Researcher: The target is bacterial small ribosomal subunit protein uS17: MKNENNKKIGDEVRRSAGNKRVLFGVVVSDKMKNTVVVEVNRLVKHPKYQKYFRVTKRYKADNPGNTKKVGDKVEMEECRPISKDKKFRITNS

The starting antibody Fv, numbered sequentially along each chain, is: VH: EVQLVQSGAEVKKPGASVKVSCKASGYRLLLYNMHWVRQAPGQGLEWIGGIDPLYGTTKYRRKFQGRVTMTADTSTSTVYMELSSLRSEDTAVYYCTRTLRPSPNSGLGYWGQGTLVTVSS VL: DVQVTQSPSSLSASVGDRVTITCRSSQSLLDSNGKNSLSWYLHKPGKAPQLLIYGASTRLSGVPDRFSGSGSGTDFTLTISSLQPEDFATYYCLQSLGGTPTFGQGTKVEIK

Modeller: All structures and binding outcomes here are computed predictions, not measurements.

Researcher: Does heavy-chain L30I/L54N/G56L/P102T weaken the interaction?

Modeller: Yes, it is predicted to, so the starting design remains the template. There, heavy-chain Leu30 and Leu54 lie against target Phe24, and heavy-chain Pro102 against target Lys73. Polar asparagine may cover Phe24 poorly, but this candidate cannot be placed reliably.

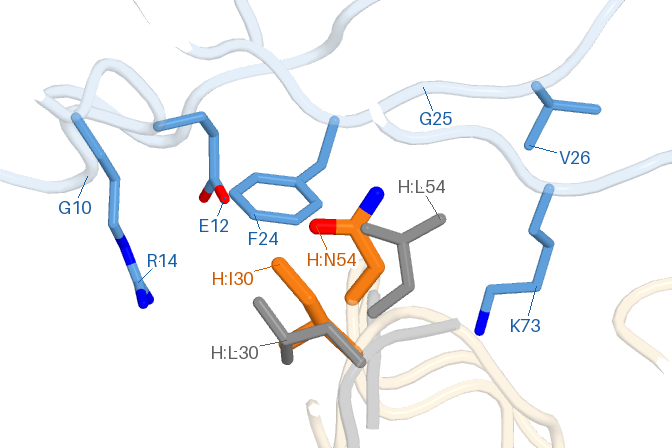
Heavy-chain L54N/L30I near target Phe24 and Lys73, with old side chains gray, new ones orange and target residues blue. These views use one predicted model apiece and draw its polar contacts as dashes; some don't hold up in repeat predictions, and the text doesn't count them.

Researcher: What happens to binding with heavy-chain Y55L and light-chain D31G?

Modeller: Predicted binding stays put, as does the template. Heavy-chain Tyr55 rests on target Val26 and Asn41, whereas leucine only grazes target Ile9 and Asn41. Heavy-chain Leu31 gains contact with target Lys73, perhaps compensating. Light-chain position 31 makes no lasting contact either way.

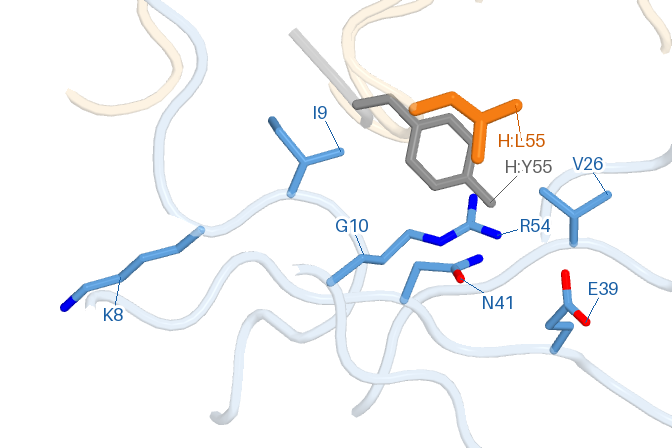
Heavy-chain Y55L with target Ile9, Val26 and Asn41.

Researcher: Is heavy-chain D52S/P104L a gain or a loss?

Modeller: A predicted loss. Heavy-chain Asp52 forms a salt bridge with target Lys73, which neutral serine cannot replace, while heavy-chain Pro104 only brushes target Gly71. The missing charge is the likelier cause, though the candidate's placement is uncertain.

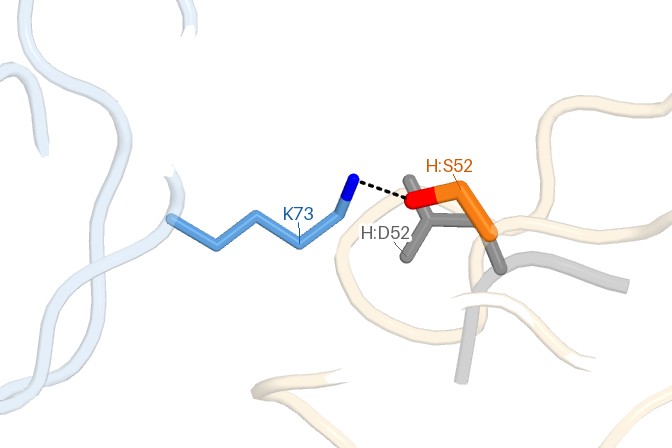
Heavy-chain D52S with target Lys73.

Researcher: True or false: heavy-chain L29F/G56R/S103R binds less tightly than the template.

Modeller: False; it is predicted to bind more tightly and becomes the template. Heavy-chain Ser103 hardly reaches target Asp72, but the long, positive arginine lies against it and forms a salt bridge. Heavy-chain Leu31 also picks up target Lys73. The other swaps make no stable contact, yet may contribute indirectly.

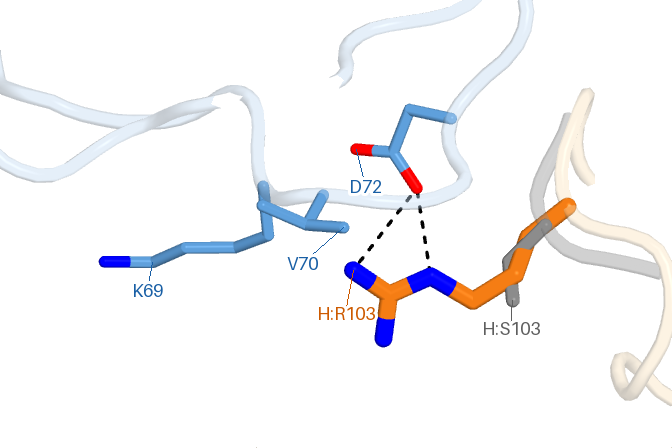
Heavy-chain S103R with target Lys69, Val70 and Asp72.

Researcher: Does heavy-chain L30E/L54W/P102Q/R103E weaken the interaction?

Modeller: Yes, severely in the prediction, leaving no dependable structure. Glutamate at heavy-chain 103 would face target Asp72 with a like charge, and the leucines on target Phe24 give way to a charge and a bulky ring. Any of these could hurt.

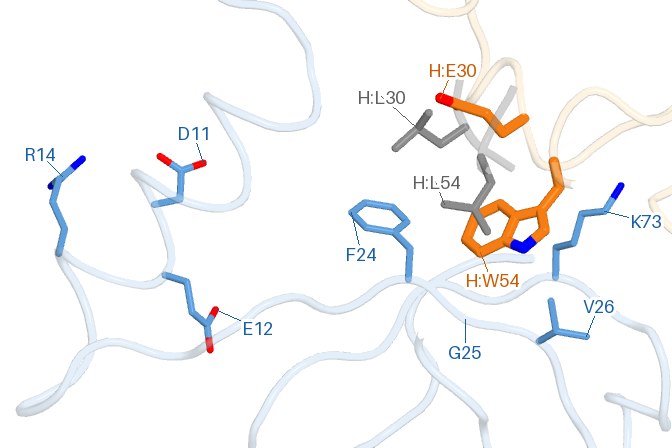
Heavy-chain L54W/L30E with target Phe24, Gly25 and Lys73.

Researcher: What happens with heavy-chain Y55L/T99N/G107P plus light-chain S37A?

Modeller: Predicted binding increases, and this becomes the template. Heavy-chain Leu55 keeps target Val26 but gives up tyrosine's hydrogen bond to target Asn41. Heavy-chain Pro104 settles onto target Gly71, while packing fades between heavy-chain Pro102 and target Lys73, and between light-chain Asn33 and target Lys69. These contacts do not explain the gain. Y55L appeared earlier in a neutral candidate, so the other swaps, which lack direct contacts, may help by shaping the loops.

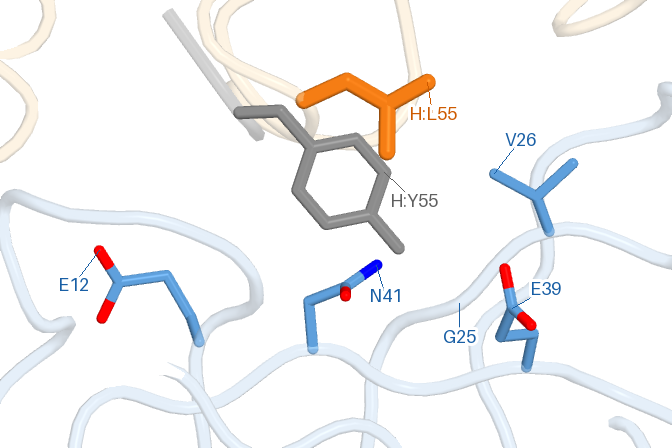
Heavy-chain Y55L with target Val26 and Asn41.

Researcher: Is heavy-chain L55Y/R103S/P104R a gain or a loss?

Modeller: A large predicted loss. Serine gives up the salt bridge to target Asp72, and arginine at heavy-chain 104 only skims target Gly71 and Asp72, losing proline's packing. Tyrosine regains target Asn41 and hydrogen-bonds to the backbone of target Glu39, without rescuing the candidate. The positive charge seems useful only where it reaches its partner.

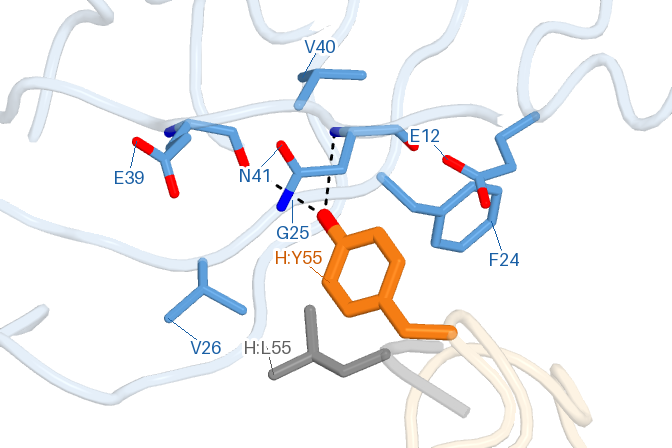
Heavy-chain L55Y with target Val26, Glu39 and Asn41.

Researcher: True or false: heavy-chain L54F/P102S binds less tightly than the template.

Modeller: True, predicted binding is far weaker. Heavy-chain Leu54 fits against target Asp11, Phe24, Gly25 and Lys73, where a rigid ring may not. Heavy-chain Pro102 shares a backbone hydrogen bond with target Lys73, and serine may loosen that loop. Without a reliable structure, both remain guesses.

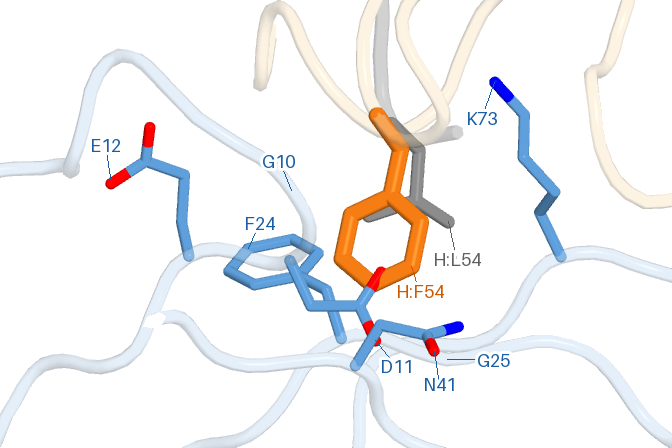
Heavy-chain L54F overlaid on the template's pose, with target Phe24, Gly25 and Lys73.

Researcher: Does heavy-chain R28Y/Y32L/D52I weaken the interaction?

Modeller: Yes, the modelled interaction weakens greatly, with no clear placement. The swaps remove the charges pairing heavy-chain Arg28 with target Glu75 and heavy-chain Asp52 with target Lys73. That probably matters more than heavy-chain Tyr32's faint touch on the lysine.

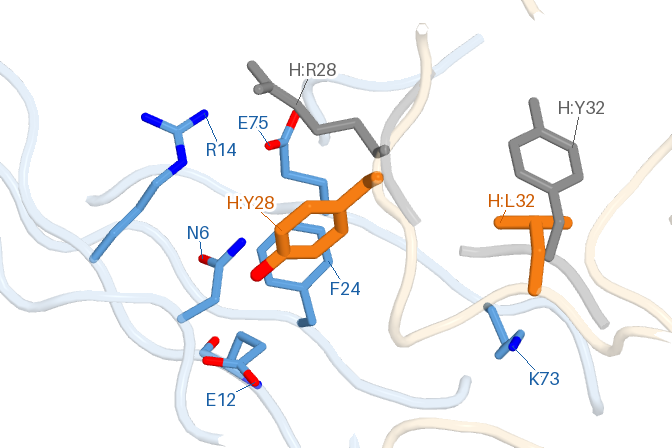
Heavy-chain R28Y/Y32L overlaid on the template's pose, with target Phe24, Lys73 and Glu75.

Researcher: What happens with heavy-chain L30P/Y32W?

Modeller: Predicted binding drops sharply. Heavy-chain Leu30 covers target Phe24 and makes a backbone hydrogen bond to target Lys73. Proline could distort that backbone, and tryptophan could crowd the lysine, but the candidate's geometry is unresolved.

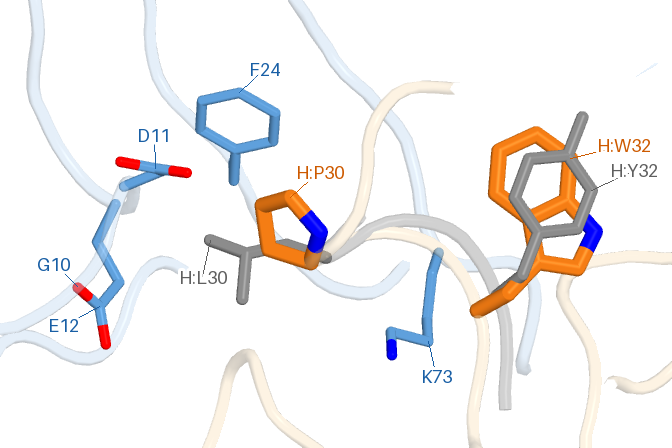
Heavy-chain L30P/Y32W with target Phe24 and Lys73.

Researcher: Is heavy-chain D52Q/L55H with light-chain N33E a gain or a loss?

Modeller: A heavy loss, as computed. Glutamine reduces the salt bridge with target Lys73 to a hydrogen bond, and heavy-chain Leu30 loses its bond to that lysine. Histidine scarcely meets target Val26, while light-chain position 33 stays marginal. A neutral partner may be insufficient for Lys73.

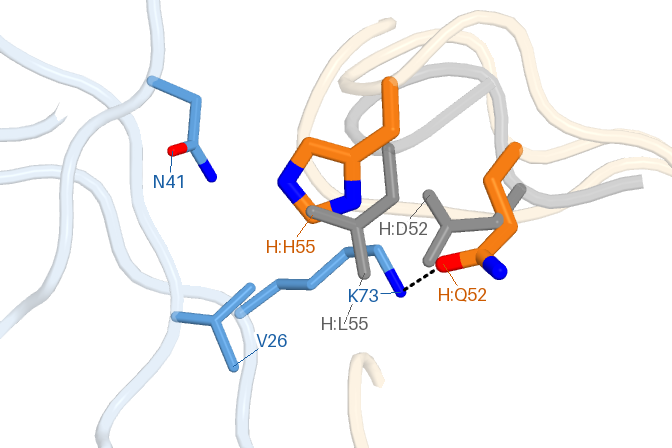
Heavy-chain L55H/D52Q with target Val26, Asn41 and Lys73.

Researcher: True or false: heavy-chain L55F/R103N with light-chain P101G binds less tightly than the template.

Modeller: True, by the prediction. Phenylalanine reaches target Val26 and Asn41, but asparagine offers target Asp72 only a hydrogen bond. Heavy-chain Pro102 also loses its backbone bond to target Lys73, and heavy-chain Pro104 leaves target Gly71, suggesting a looser CDR-H3 loop. The light-chain site stays out of contact.

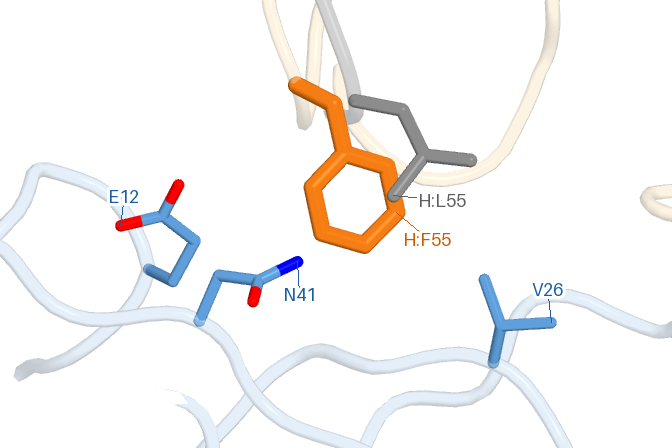
Heavy-chain L55F with target Val26 and Asn41.

Researcher: Does heavy-chain L30N/L31Y/D52E/P102R weaken the interaction?

Modeller: Yes, by a wide predicted margin. Glutamate keeps the bridge to target Lys73, and tyrosine and arginine add hydrogen bonds. However, the antibody shifts: heavy-chain Leu54 leaves target Phe24, Gly25 and Lys73, heavy-chain Asn30 hardly meets Phe24, and heavy-chain Tyr31 misses target Lys73, Val74 and Asn92. New polar contacts apparently cannot repay the lost packing.

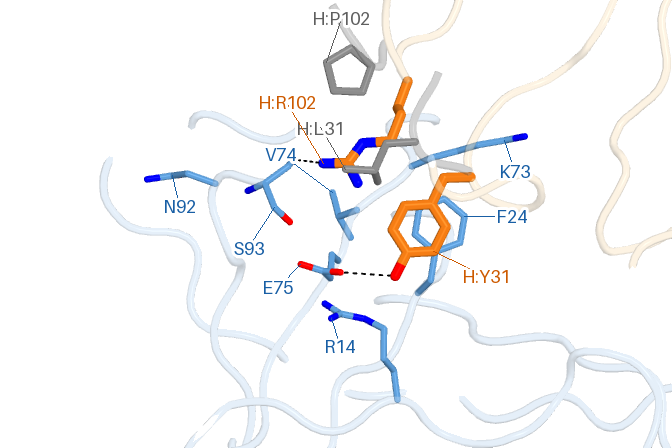
Heavy-chain L31Y/P102R with target Phe24, Lys73, Glu75 and Ser93.

Researcher: What happens with heavy-chain D52P/R56N/R103Y plus light-chain N33D?

Modeller: Predicted binding falls steeply, and no convincing arrangement emerges. Target Lys73 and Asp72 both lose their charged partners, heavy-chain Asp52 and Arg103. That is a plausible cause, since the other replaced residues only graze the target.

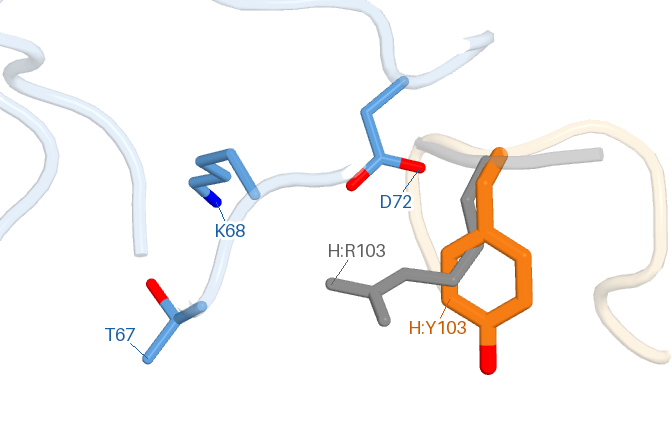
Heavy-chain R103Y overlaid on the template's pose, with target Lys68 and Asp72.

Researcher: Is heavy-chain N33T/R103K a gain or a loss?

Modeller: A predicted gain, making it the template. Lysine keeps the bridge to target Asp72 without arginine's closeness to the positive target Lys68, and heavy-chain Arg56 gains a bridge to target Glu12. These changes may outweigh the hydrogen bonds to target Lys73 lost from heavy-chain positions 33 and 30, though neither swap is tested alone.

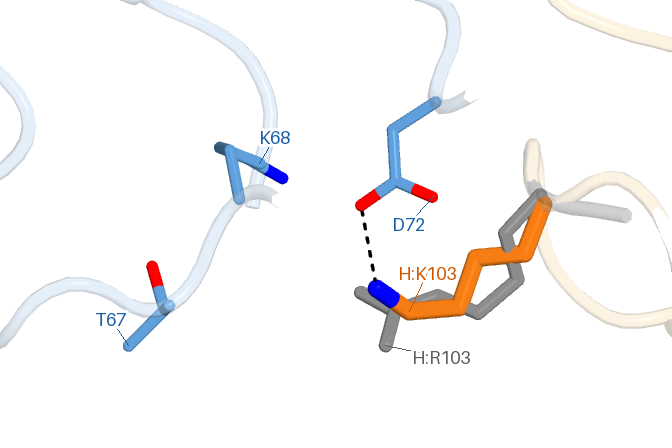
Heavy-chain R103K with target Lys68 and Asp72.

Researcher: True or false: heavy-chain R28G/L30I/T33V/L55V binds less tightly than the template.

Modeller: True, weaker binding is predicted. Glycine removes heavy-chain Arg28's bridge to target Glu75 and its contact with target Phe24. Isoleucine retains Phe24, but the shorter heavy-chain Val55 hardly reaches target Val26, and the bridge to target Glu12 disappears. The losses probably add up.

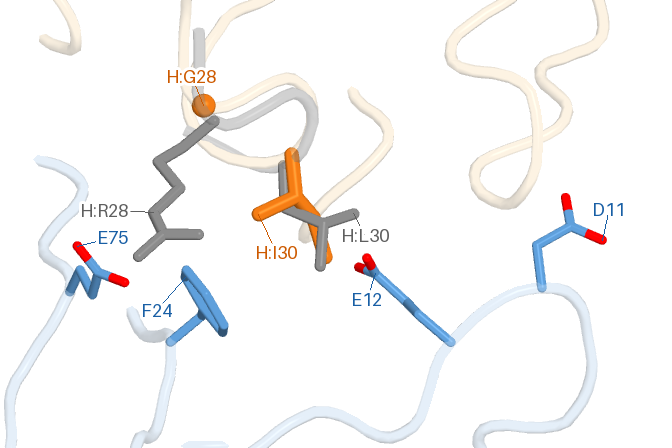
Heavy-chain L30I/R28G with target Phe24 and Glu75.

Researcher: Does heavy-chain L31R/L54I/R56Y/P102L weaken the interaction?

Modeller: Yes, drastically in the prediction. Heavy-chain Leu31 nestles among target Phe24, Lys73, Val74, Glu75 and Asn92, where a long, charged arginine may fit badly. Tyrosine also cannot keep heavy-chain Arg56's bridge to target Glu12. The structure is too uncertain to separate these effects.

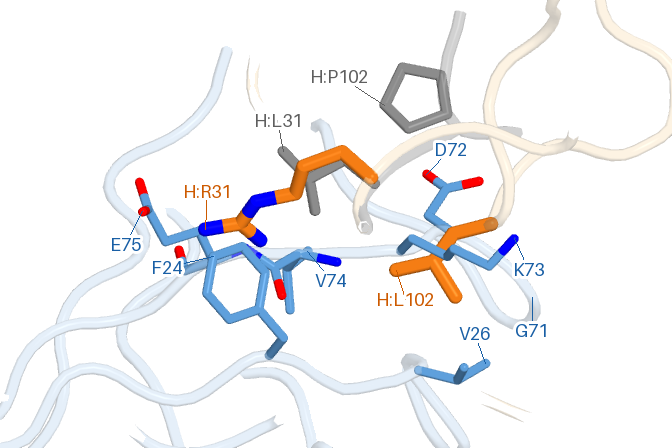
Heavy-chain L31R/P102L overlaid on the template's pose, with target Phe24, Lys73, Val74 and Glu75.

Researcher: Which design is best overall?

Modeller: The one carrying heavy-chain L29F/N33T/Y55L/G56R/T99N/S103K/G107P and light-chain S37A. It is predicted to bind far better than the start, with moderate confidence in its interface: VH: EVQLVQSGAEVKKPGASVKVSCKASGYRFLLYTMHWVRQAPGQGLEWIGGIDPLLRTTKYRRKFQGRVTMTADTSTSTVYMELSSLRSEDTAVYYCTRNLRPKPNSPLGYWGQGTLVTVSS VL: DVQVTQSPSSLSASVGDRVTITCRSSQSLLDSNGKNALSWYLHKPGKAPQLLIYGASTRLSGVPDRFSGSGSGTDFTLTISSLQPEDFATYYCLQSLGGTPTFGQGTKVEIK

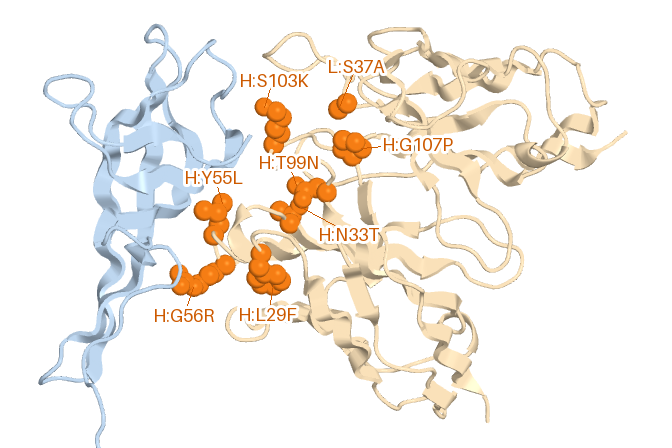
The final complex, with the target pale blue, the binder pale orange and side chains that differ from the start as orange spheres.

Researcher: What does this target want from a binder?

Modeller: The predictions favor matched charges around a nonpolar patch, supplied mostly by the heavy chain. Heavy-chain Asp52 pairs with target Lys73, heavy-chain Arg28 with target Glu75, and heavy-chain Lys103 with target Asp72, where arginine also serves. Heavy-chain Arg56 can add target Glu12.

For packing, they favor leucines at heavy-chain 30, 31 and 54 around target Phe24, and leucine at heavy-chain 55 on target Val26, though tyrosine is tolerated there. Heavy-chain Pro102 and Pro104 hold their loop against target Lys73 and Gly71.

They disfavor removing those charges, replacing those prolines, or putting polar or bulky residues in place of the leucines around target Phe24. Every candidate combines swaps, so each single-position preference remains an inference.